Reshaping a nanobody against the copper sensor CsoR

The starting design was a 116-residue nanobody modelled against a largely helical surface near the C-terminus of CsoR, a copper-sensing transcriptional repressor from cyanobacteria. All structures and binding effects described here were computed, and none was measured in a laboratory.

Target sequence: MNGTSKQNEPILSDSNDTKISEPNHNHTHSTHDHVHSEESLRKIVNRLSRIEGHIRGIKSMVQQNTPCPDVLLQIAAVRGAIDKVARIVLDEHLTECVARAAKDGNIDAEMEELKAALDRFLP

Starting nanobody: EVQLVESGGGLVQAGGSLRLSCAASGSTSNILVIGWYRQAPGKQRVVVASINYNGITIYSNSVKGRFTISRDNAKNTVYLQMNSLKPEDTAVYYCWLFNWSRNLYWGQGTQVTVSS

Modelled complex:
Amino acid sequence: MNGTSKQNEPILSDSNDTKISEPNHNHTHSTHDHVHSEESLRKIVNRLSRIEGHIRGIKSMVQQNTPCPDVLLQIAAVRGAIDKVARIVLDEHLTECVARAAKDGNIDAEMEELKAALDRFLP
Amino acid sequence: EVQLVESGGGLVQAGGSLRLSCAASGSTSNILVIGWYRQAPGKQRVVVASINYNGITIYSNSVKGRFTISRDNAKNTVYLQMNSLKPEDTAVYYCWLFNWSRNLYWGQGTQVTVSS
């Protein structure tokens, strides 16, 4: 049973509509040119779903007393997958910061916002 | 650590073309975004065009379709091809760069004057 929206409500268009704004200062789930942003959000969510399943597998390995080196290998793979998601999010944030600077001319403020995001992500 | 040198400015008649260059030297493997802004006397700074490390370009609405930013990675040089120039494009054009180490650098600028 999978609520395929072949009928009563076009519900699945909502999954593109999850309102996950790019992490800019603007909370811009409501920016009107979101089409590329919504497609990218779907790709991010799909990647996170795979990571979620991978983590669940690691949990099972630990419960079954899998040797630490094998568990660490899987943790490293999950970390790599998370880094790839973070790069996608950062690329979109970079593009939005530059696009706002192109509209209002305030490069300093937009790069400071980008610096804050990078400070959270990179040591 | 990074130095930016602009060139290619000058005087051109309306409808003409001009190509600006921005040569980056120093730690250039670390660039996140590089681009151009311009400022005319008494006016606010206007971002013109940029190119991200992943190749995505962004233009202000006032130049879209007329200006093209491009990059030569072998020379660490960014170009701004300016076509269909208008008197309102008259400004000092500056190169700017933001890198992964979170530093923002500015060039010294090159004058572009478009005469009617």
């Amino acid at each position: 049973m999978n609520g395929t929206s072949k009928q009563n409500e076009p519900i699945l268009s909502d999954s593109n509509d999850t309102k996950i704004s790019e992490p800019n200062h603007n909370h811009t789930h409501s920016t009107h040119d979101h089409v590329h942003s919504e497609e990218s959000l779907r790709k991010i969510v799909n990647r996170l779903s795979r990571i979620e399943g991978h983590i669940r597998g690691i949990k099972s390995m630990v419960q079954q007393n899998t040797p630490c080196p094998d568990v660490l290998l899987q943790i490293a793979a999950v970390r790599g997958a998370i880094d790839k998601v973070a790069r996608i999010v950062l690329d979109e944030h970079l593009t939005e910061c530059v696009a706002r600077a192109a509209k209002d001319g305030n490069i300093d403020a937009e790069m400071e916002e980008l610096k804050a995001a990078l400070d959270r992500f990179l040591p | 650590e990074v130095q930016l040198v602009e060139s290619g400015g000058g005087l051109v008649q309306a409808g003409g073309s001009l190509r600006l260059s921005c040569a980056a030297s120093g730690s250039t493997s670390n660039i996140l975004v590089i681009g151009w802004y311009r400022q005319a006397p008494g006016k606010q700074r206007v971002v013109v065009a940029s190119i991200n490390y992943n190749g995505i370009t962004i233009y202000s609405n006032s130049v879209k379709g007329r200006f093209t930013i491009s990059r030569d990675n072998a020379k660490n040089t960014v170009y701004l091809q300016m076509n269909s120039l208008k008197p309102e494009d008259t400004a000092v054009y500056y190169c700017w760069l933001f890198n992964w180490s979170r530093n923002l650098y500015w060039g010294q600028g090159t004058q572009v004057t478009v005469s009617s």

Residues are numbered sequentially along each chain, without an antibody numbering scheme. The nanobody's CDR1 residues L32 and V33 lay against the target's L94. In CDR2, N52 and Y53 hydrogen-bonded to the target's T95 and D91, respectively. CDR3 spread W96, F98, W100 and L104 over a hydrophobic surface that included the target's I107, M111, L114 and L118, while its R102 formed a salt bridge with the target's D119. The framework joined in around the target's I107, with R45 pairing with the target's D108.

1. The substitution I58→K in CDR2 lowered predicted affinity. The isoleucine had rested against the target's T95 and V98, whereas the mutant could not be placed reliably. A flexible, charged side chain was probably a poor replacement for a compact one on this uncharged patch.

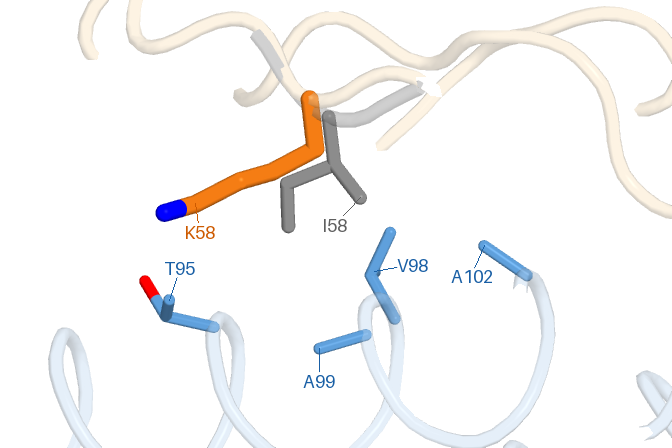
I58→K near the target's T95, V98 and A99, with the old side chain in gray, the new one in orange and target residues in blue. In every panel, a dashed line is a polar contact in that particular model; the text goes by what most predictions agree on, which may be fewer bonds.

2. With R102→M in CDR3, the nanobody was predicted to bind far more weakly. The arginine had lain along the target's K115 and L118, hydrogen-bonded to the L118 backbone and paired with D119. No dependable pose emerged for the mutant. Methionine is long and flexible too, but can make neither polar interaction, which suggested that the charged tip mattered.

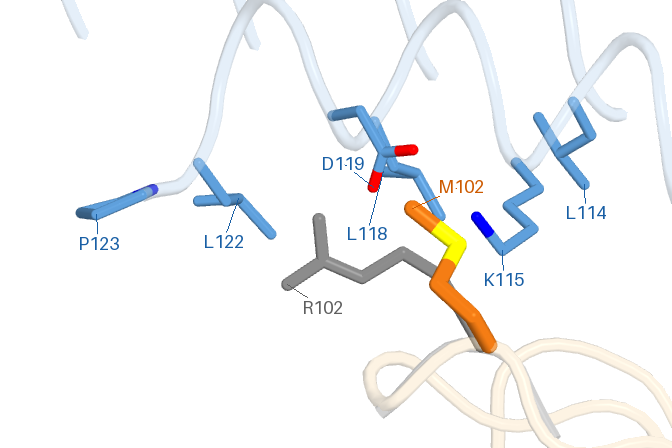
R102→M near the target's K115, L118 and D119, with the mutant overlaid on the earlier pose.

3. Combining N52→V, Y53→V and R102→H had a strongly negative predicted effect, and left the binding mode uncertain. The valines could not reproduce the hydrogen bonds to the target's T95 and D91, and histidine, short and usually neutral, was an unlikely partner for its D119. Any of these changes could have contributed.

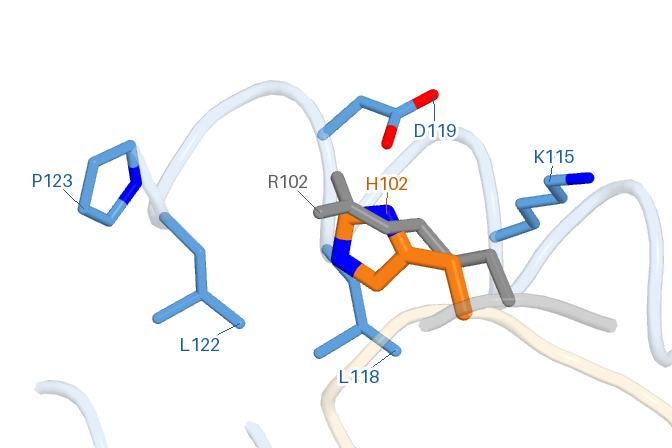
R102→H beside the target's K115, L118 and D119.

4. The mutant carrying N52→F, I58→R and R102→M was far inferior by the score. It had no trustworthy pose. R102→M had already caused a large predicted loss alone, so little could be learned about the CDR2 substitutions, beyond their failure to compensate.

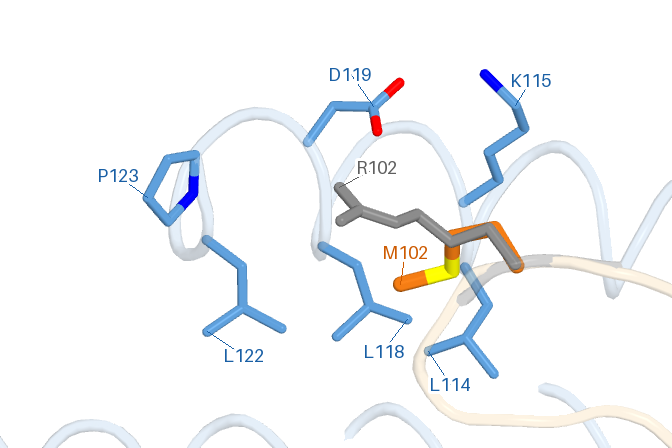
R102→M among the target's L114, L118 and D119, with the mutant superimposed on the earlier pose.

5. Predicted affinity was lower with I58→L. The leucine kept contact with the target's V98 but touched A99 instead of T95. Elsewhere, the nanobody's Y37, Y53 and W96 lost their respective contacts with the target's I107, L94 and M111. Since leucine and lysine both fell short, isoleucine's shape, branched close to the backbone, seemed to matter as well as its hydrophobicity.

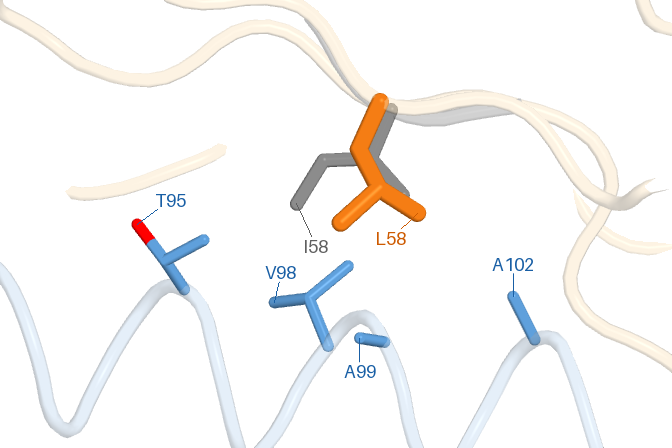
I58→L beside the target's T95, V98 and A99.

6. R102→D gave a mutant predicted to bind much more weakly. Its position on the target was unresolved, but the chemistry offered a likely reason: a short acidic side chain had replaced the positive partner of the target's D119, which is itself acidic.

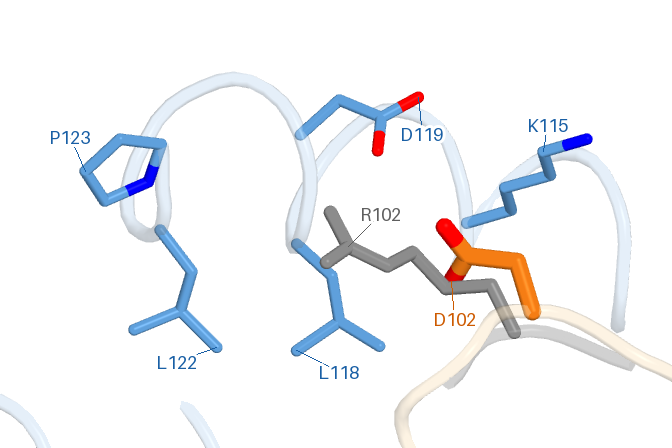
R102→D near the target's L118 and D119.

7. N54→R in CDR2 left predicted affinity about the same. The asparagine had only grazed the target's D91, and the arginine formed a salt bridge with it. The pose also shifted: the nanobody's F98 reached the target's L118, while Y37 and W96 lost touch with the target's I107 and M111. The gains and losses may have cancelled, and the starting design remained the best design so far.

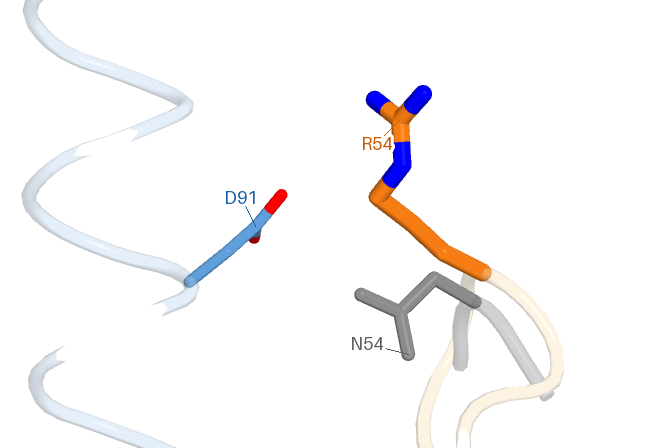
N54→R with the target's D91.

8. The predicted effect of L32→S in CDR1 was strongly negative. The leucine had nestled against the target's L94 and L114, and the mutant found no convincing pose. Serine was probably too small and polar to cover this hydrophobic patch.

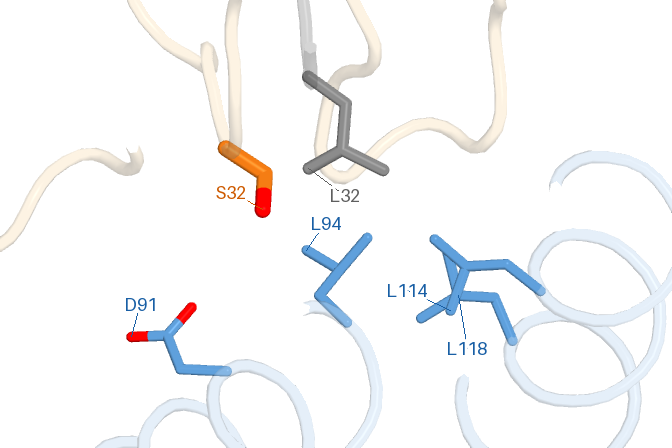
L32→S near the target's L94, L114 and L118.

9. Together, L32→V, I56→H and W96→Y were inferior by the score, with no reliable structure for the complex. The nanobody's I56 had only brushed the target's T95, but the other substitutions shrank side chains that had covered the target's L94 and L114, and its I107 and M111. Reduced hydrophobic coverage was a plausible cause, though no single substitution could be blamed.

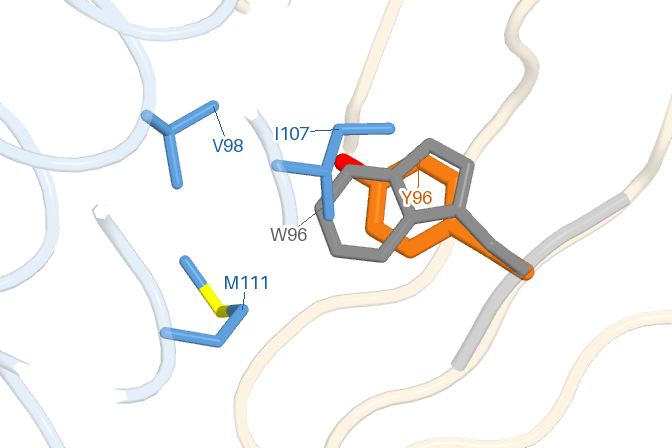
W96→Y near the target's V98, I107 and M111, with the mutant laid over the earlier pose.

10. A mutant with L32→F, N52→Q and S101→N was predicted to bind more tightly. Its F32 kept the contact with the target's L94 and traded L114 for L90 and L118. The nanobody's Q52 preserved the hydrogen bond to the target's T95, while position 101 made no lasting contact before or after. Its F98 also reached the target's L118, although Y37 and I58 slipped away from the target's I107 and T95. The broad phenylalanine ring may have suited the leucine patch, but this mutant did not isolate its effect. All three substitutions were carried forward in the new best design so far.

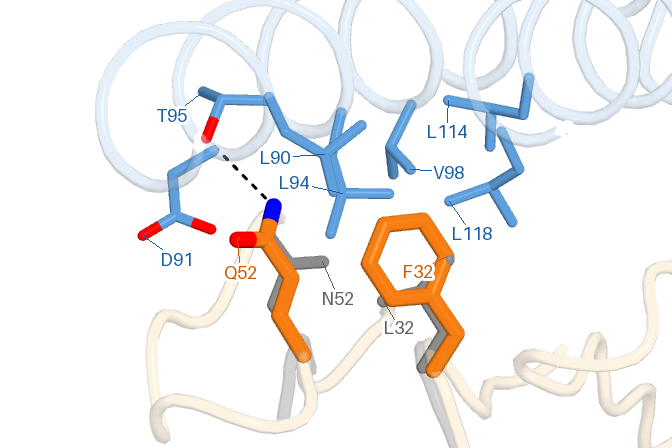
L32→F and N52→Q against the target's L90, L94, T95 and L118.

11. Adding I58→L, F98→Y and R102→K made predicted affinity far lower, and the pose could not be established. I58→L had already been unfavorable alone. The tyrosine added a hydroxyl to a ring that had lain among the target's M111, L114, K115 and L118. Lysine kept the charge at nanobody position 102 but lacked arginine's broad hydrogen-bonding group, which by now engaged the target's backbone at L118 and L122. Their separate effects were unknown.

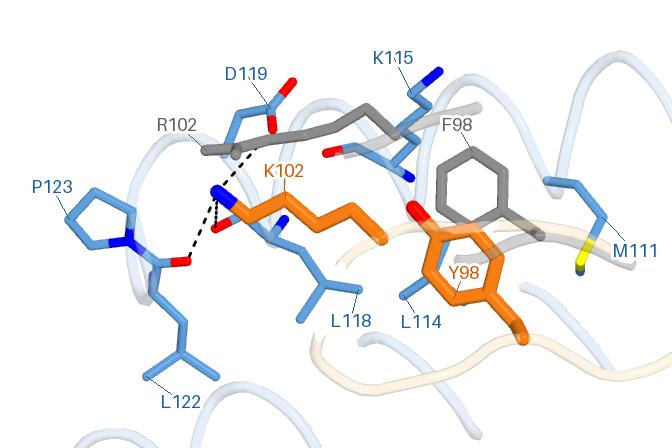
R102→K and F98→Y near the target's M111, L114, L118 and D119.

12. The combination F32→L, W96→Y and F98→W was predicted to bind far more weakly than the best design so far. Each new side chain covered less of the target: L32 gave up the target's L90 and L118, Y96 lost its I107, and W98 lost its K115 and L118. Even the larger tryptophan made fewer contacts, suggesting that bulk alone did not ensure a good fit.

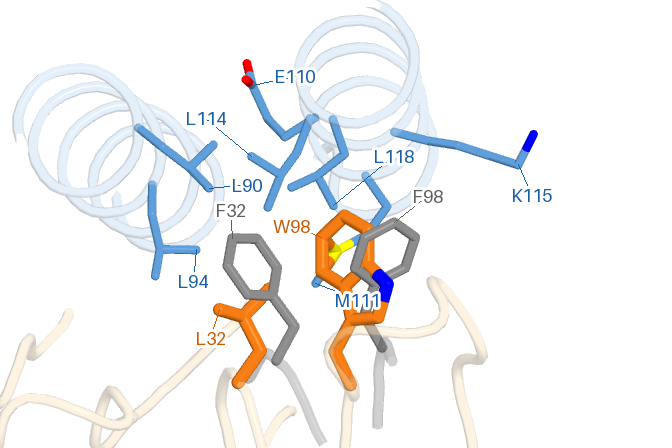
F98→W and F32→L near the target's L94, M111, L114 and L118.

13. F32→L, Q52→F and F98→L had a negative predicted effect. The nanobody's F52 lay against the target's L94, T95 and V98, but could not hydrogen-bond to T95. Its L32 no longer reached the target's L90, and L98 touched only the target's L114. The nanobody's R45 and I58 gained contacts, while V33 and Y53 left the target's L94 and W96 left its I107. The missing hydrogen bond and thinner packing could both have played a part.

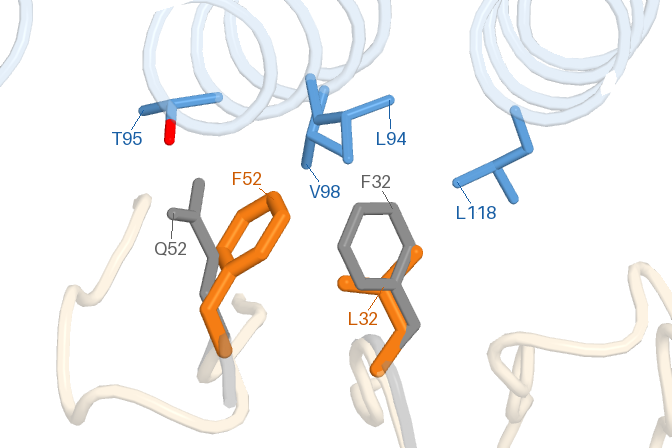
Q52→F and F32→L near the target's L94, T95, V98 and L118, with the old nanobody overlaid on the new pose.

14. With F32→Y alone, predicted affinity fell. The tyrosine hydrogen-bonded to the backbone of the target's L90 and touched its L94, L114 and L118. However, the nanobody's Y53, W96 and W100 lost contact with the target's L94, M111 and L90, respectively, while W106 gained its I107. Accommodating the hydroxyl may have disturbed more packing than the new bond repaid.

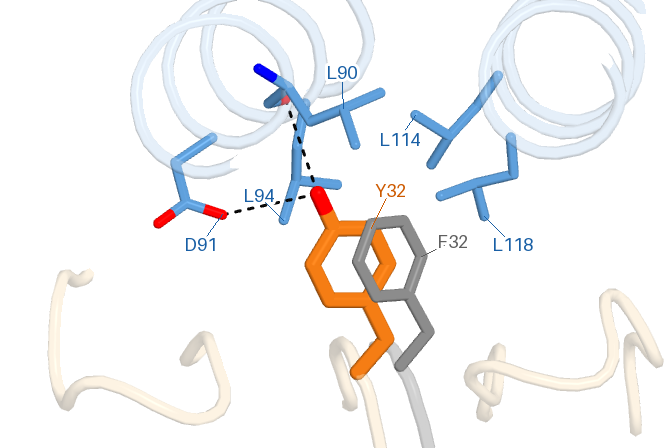
F32→Y among the target's L90, L94, L114 and L118.

15. By the score, N54→G, I56→F and F98→I made a far inferior mutant. No credible pose was found. The nanobody's N54 and I56 had been marginal to the interface, whereas F98 had sat against the target's M111, L114, K115 and L118. Isoleucine may have fitted poorly there, but the CDR2 substitutions could equally have altered that loop.

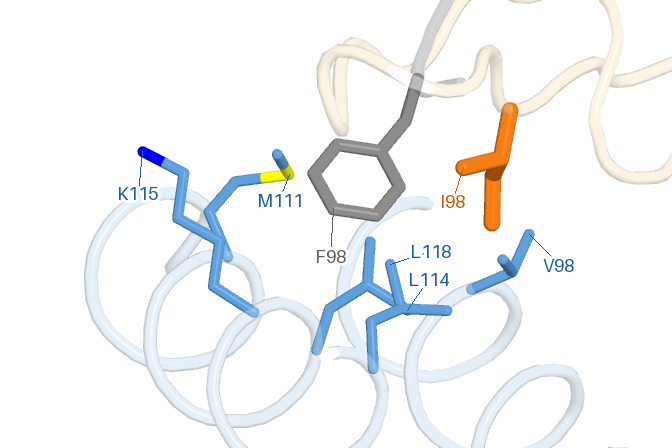
F98→I near the target's M111, L114, K115 and L118.

16. S50→N in CDR2 sharply lowered predicted affinity. The serine had made only glancing contact with the target's V98, and the mutant's placement was uncertain, so the contacts did not explain the loss. There may have been little room for a larger polar group.

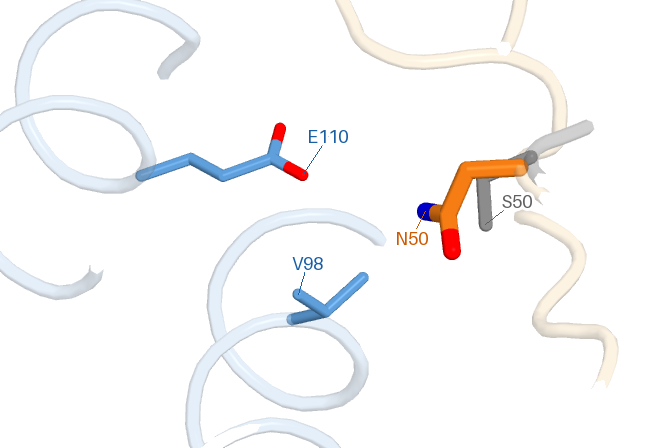
S50→N near the target's V98 and E110.

17. Predicted affinity was higher with T28→I, F32→L and F98→L. The nanobody's L98 rested against the target's M111, L114 and K115, and L32 against its L94 and L118. In the framework, Y37 and R45 gained contact with the target's I107, and V47 formed a backbone-to-backbone hydrogen bond with its A101. The nanobody's R102 lost its hydrogen bond to the target's L118. Mutant 13 had shared both leucines, so keeping Q52, adding I28, or both made the difference, although position 28 had no steady contact with the target. This became the best design so far, with all three substitutions retained.

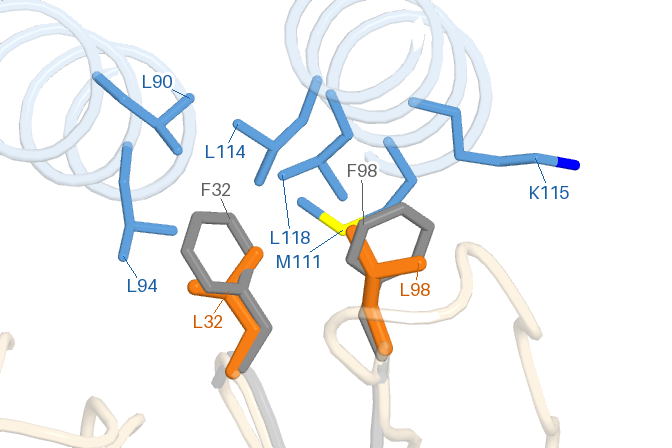
F98→L and F32→L near the target's L94, M111, L114 and L118.

18. On that background, L32→F was superior by the score. Where leucine had touched the target's L94 and L118, phenylalanine also reached L90 and L114, and the nanobody's W100 gained contact with the target's F121. This single substitution supported the inference that a large, nonpolar ring filled the patch better, and it was kept.

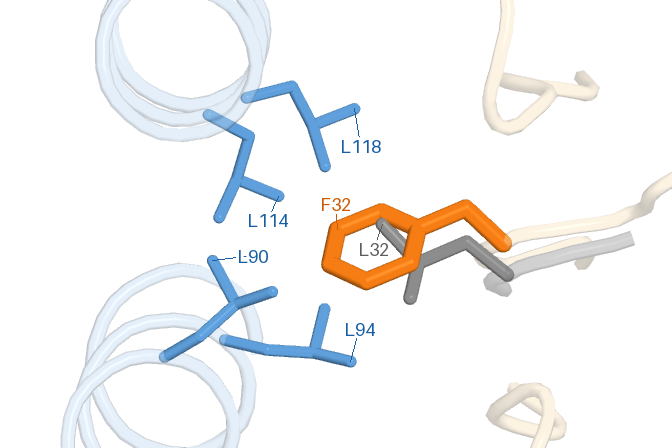
L32→F against the target's L90, L94, L114 and L118.

Mutant 18 was the best design overall, differing from the start by T28→I, L32→F, N52→Q, F98→L and S101→N. It was predicted to bind far more tightly than the starting design, with moderate confidence in the modelled interface.

Final nanobody: EVQLVESGGGLVQAGGSLRLSCAASGSISNIFVIGWYRQAPGKQRVVVASIQYNGITIYSNSVKGRFTISRDNAKNTVYLQMNSLKPEDTAVYYCWLLNWNRNLYWGQGTQVTVSS

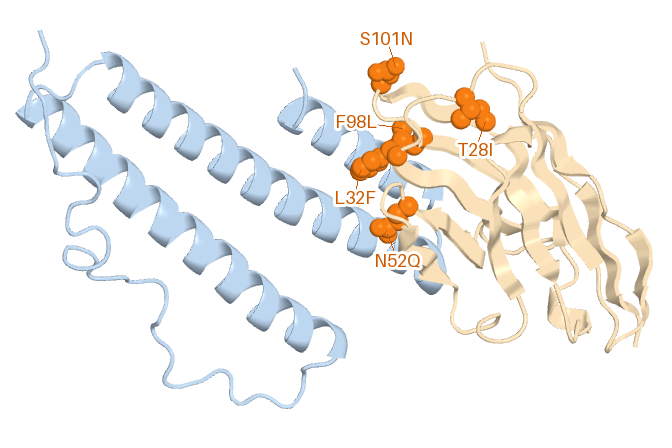
The final complex, with the target in pale blue, the nanobody in pale orange and the side chains that differ from the start as orange spheres.

Against this target, the predictions favored close hydrophobic packing flanked by polar anchors. The target's L90, L94, L114 and L118 were best served by phenylalanine at nanobody position 32, with W100 alongside. The nanobody's W96 and L98 covered the target's M111 and its neighbors, though the benefit of leucine at 98 was never isolated. Isoleucine was preferred at nanobody position 58, against the target's T95 and V98, and framework residues Y37, V47 and W106 met the target's I107.

Among the polar positions, the predictions favored arginine at nanobody position 102, opposite the target's D119; every mutant that replaced it scored far worse. The best design also kept an amide at position 52 for the target's T95, Y53 for its R87 and D91, and R45 for its D108. The predictions argued against serine or tyrosine at nanobody position 32, lysine or leucine at 58, and asparagine at 50. A new hydrogen bond or salt bridge brought no predicted gain in the single mutants where it came with lost packing elsewhere.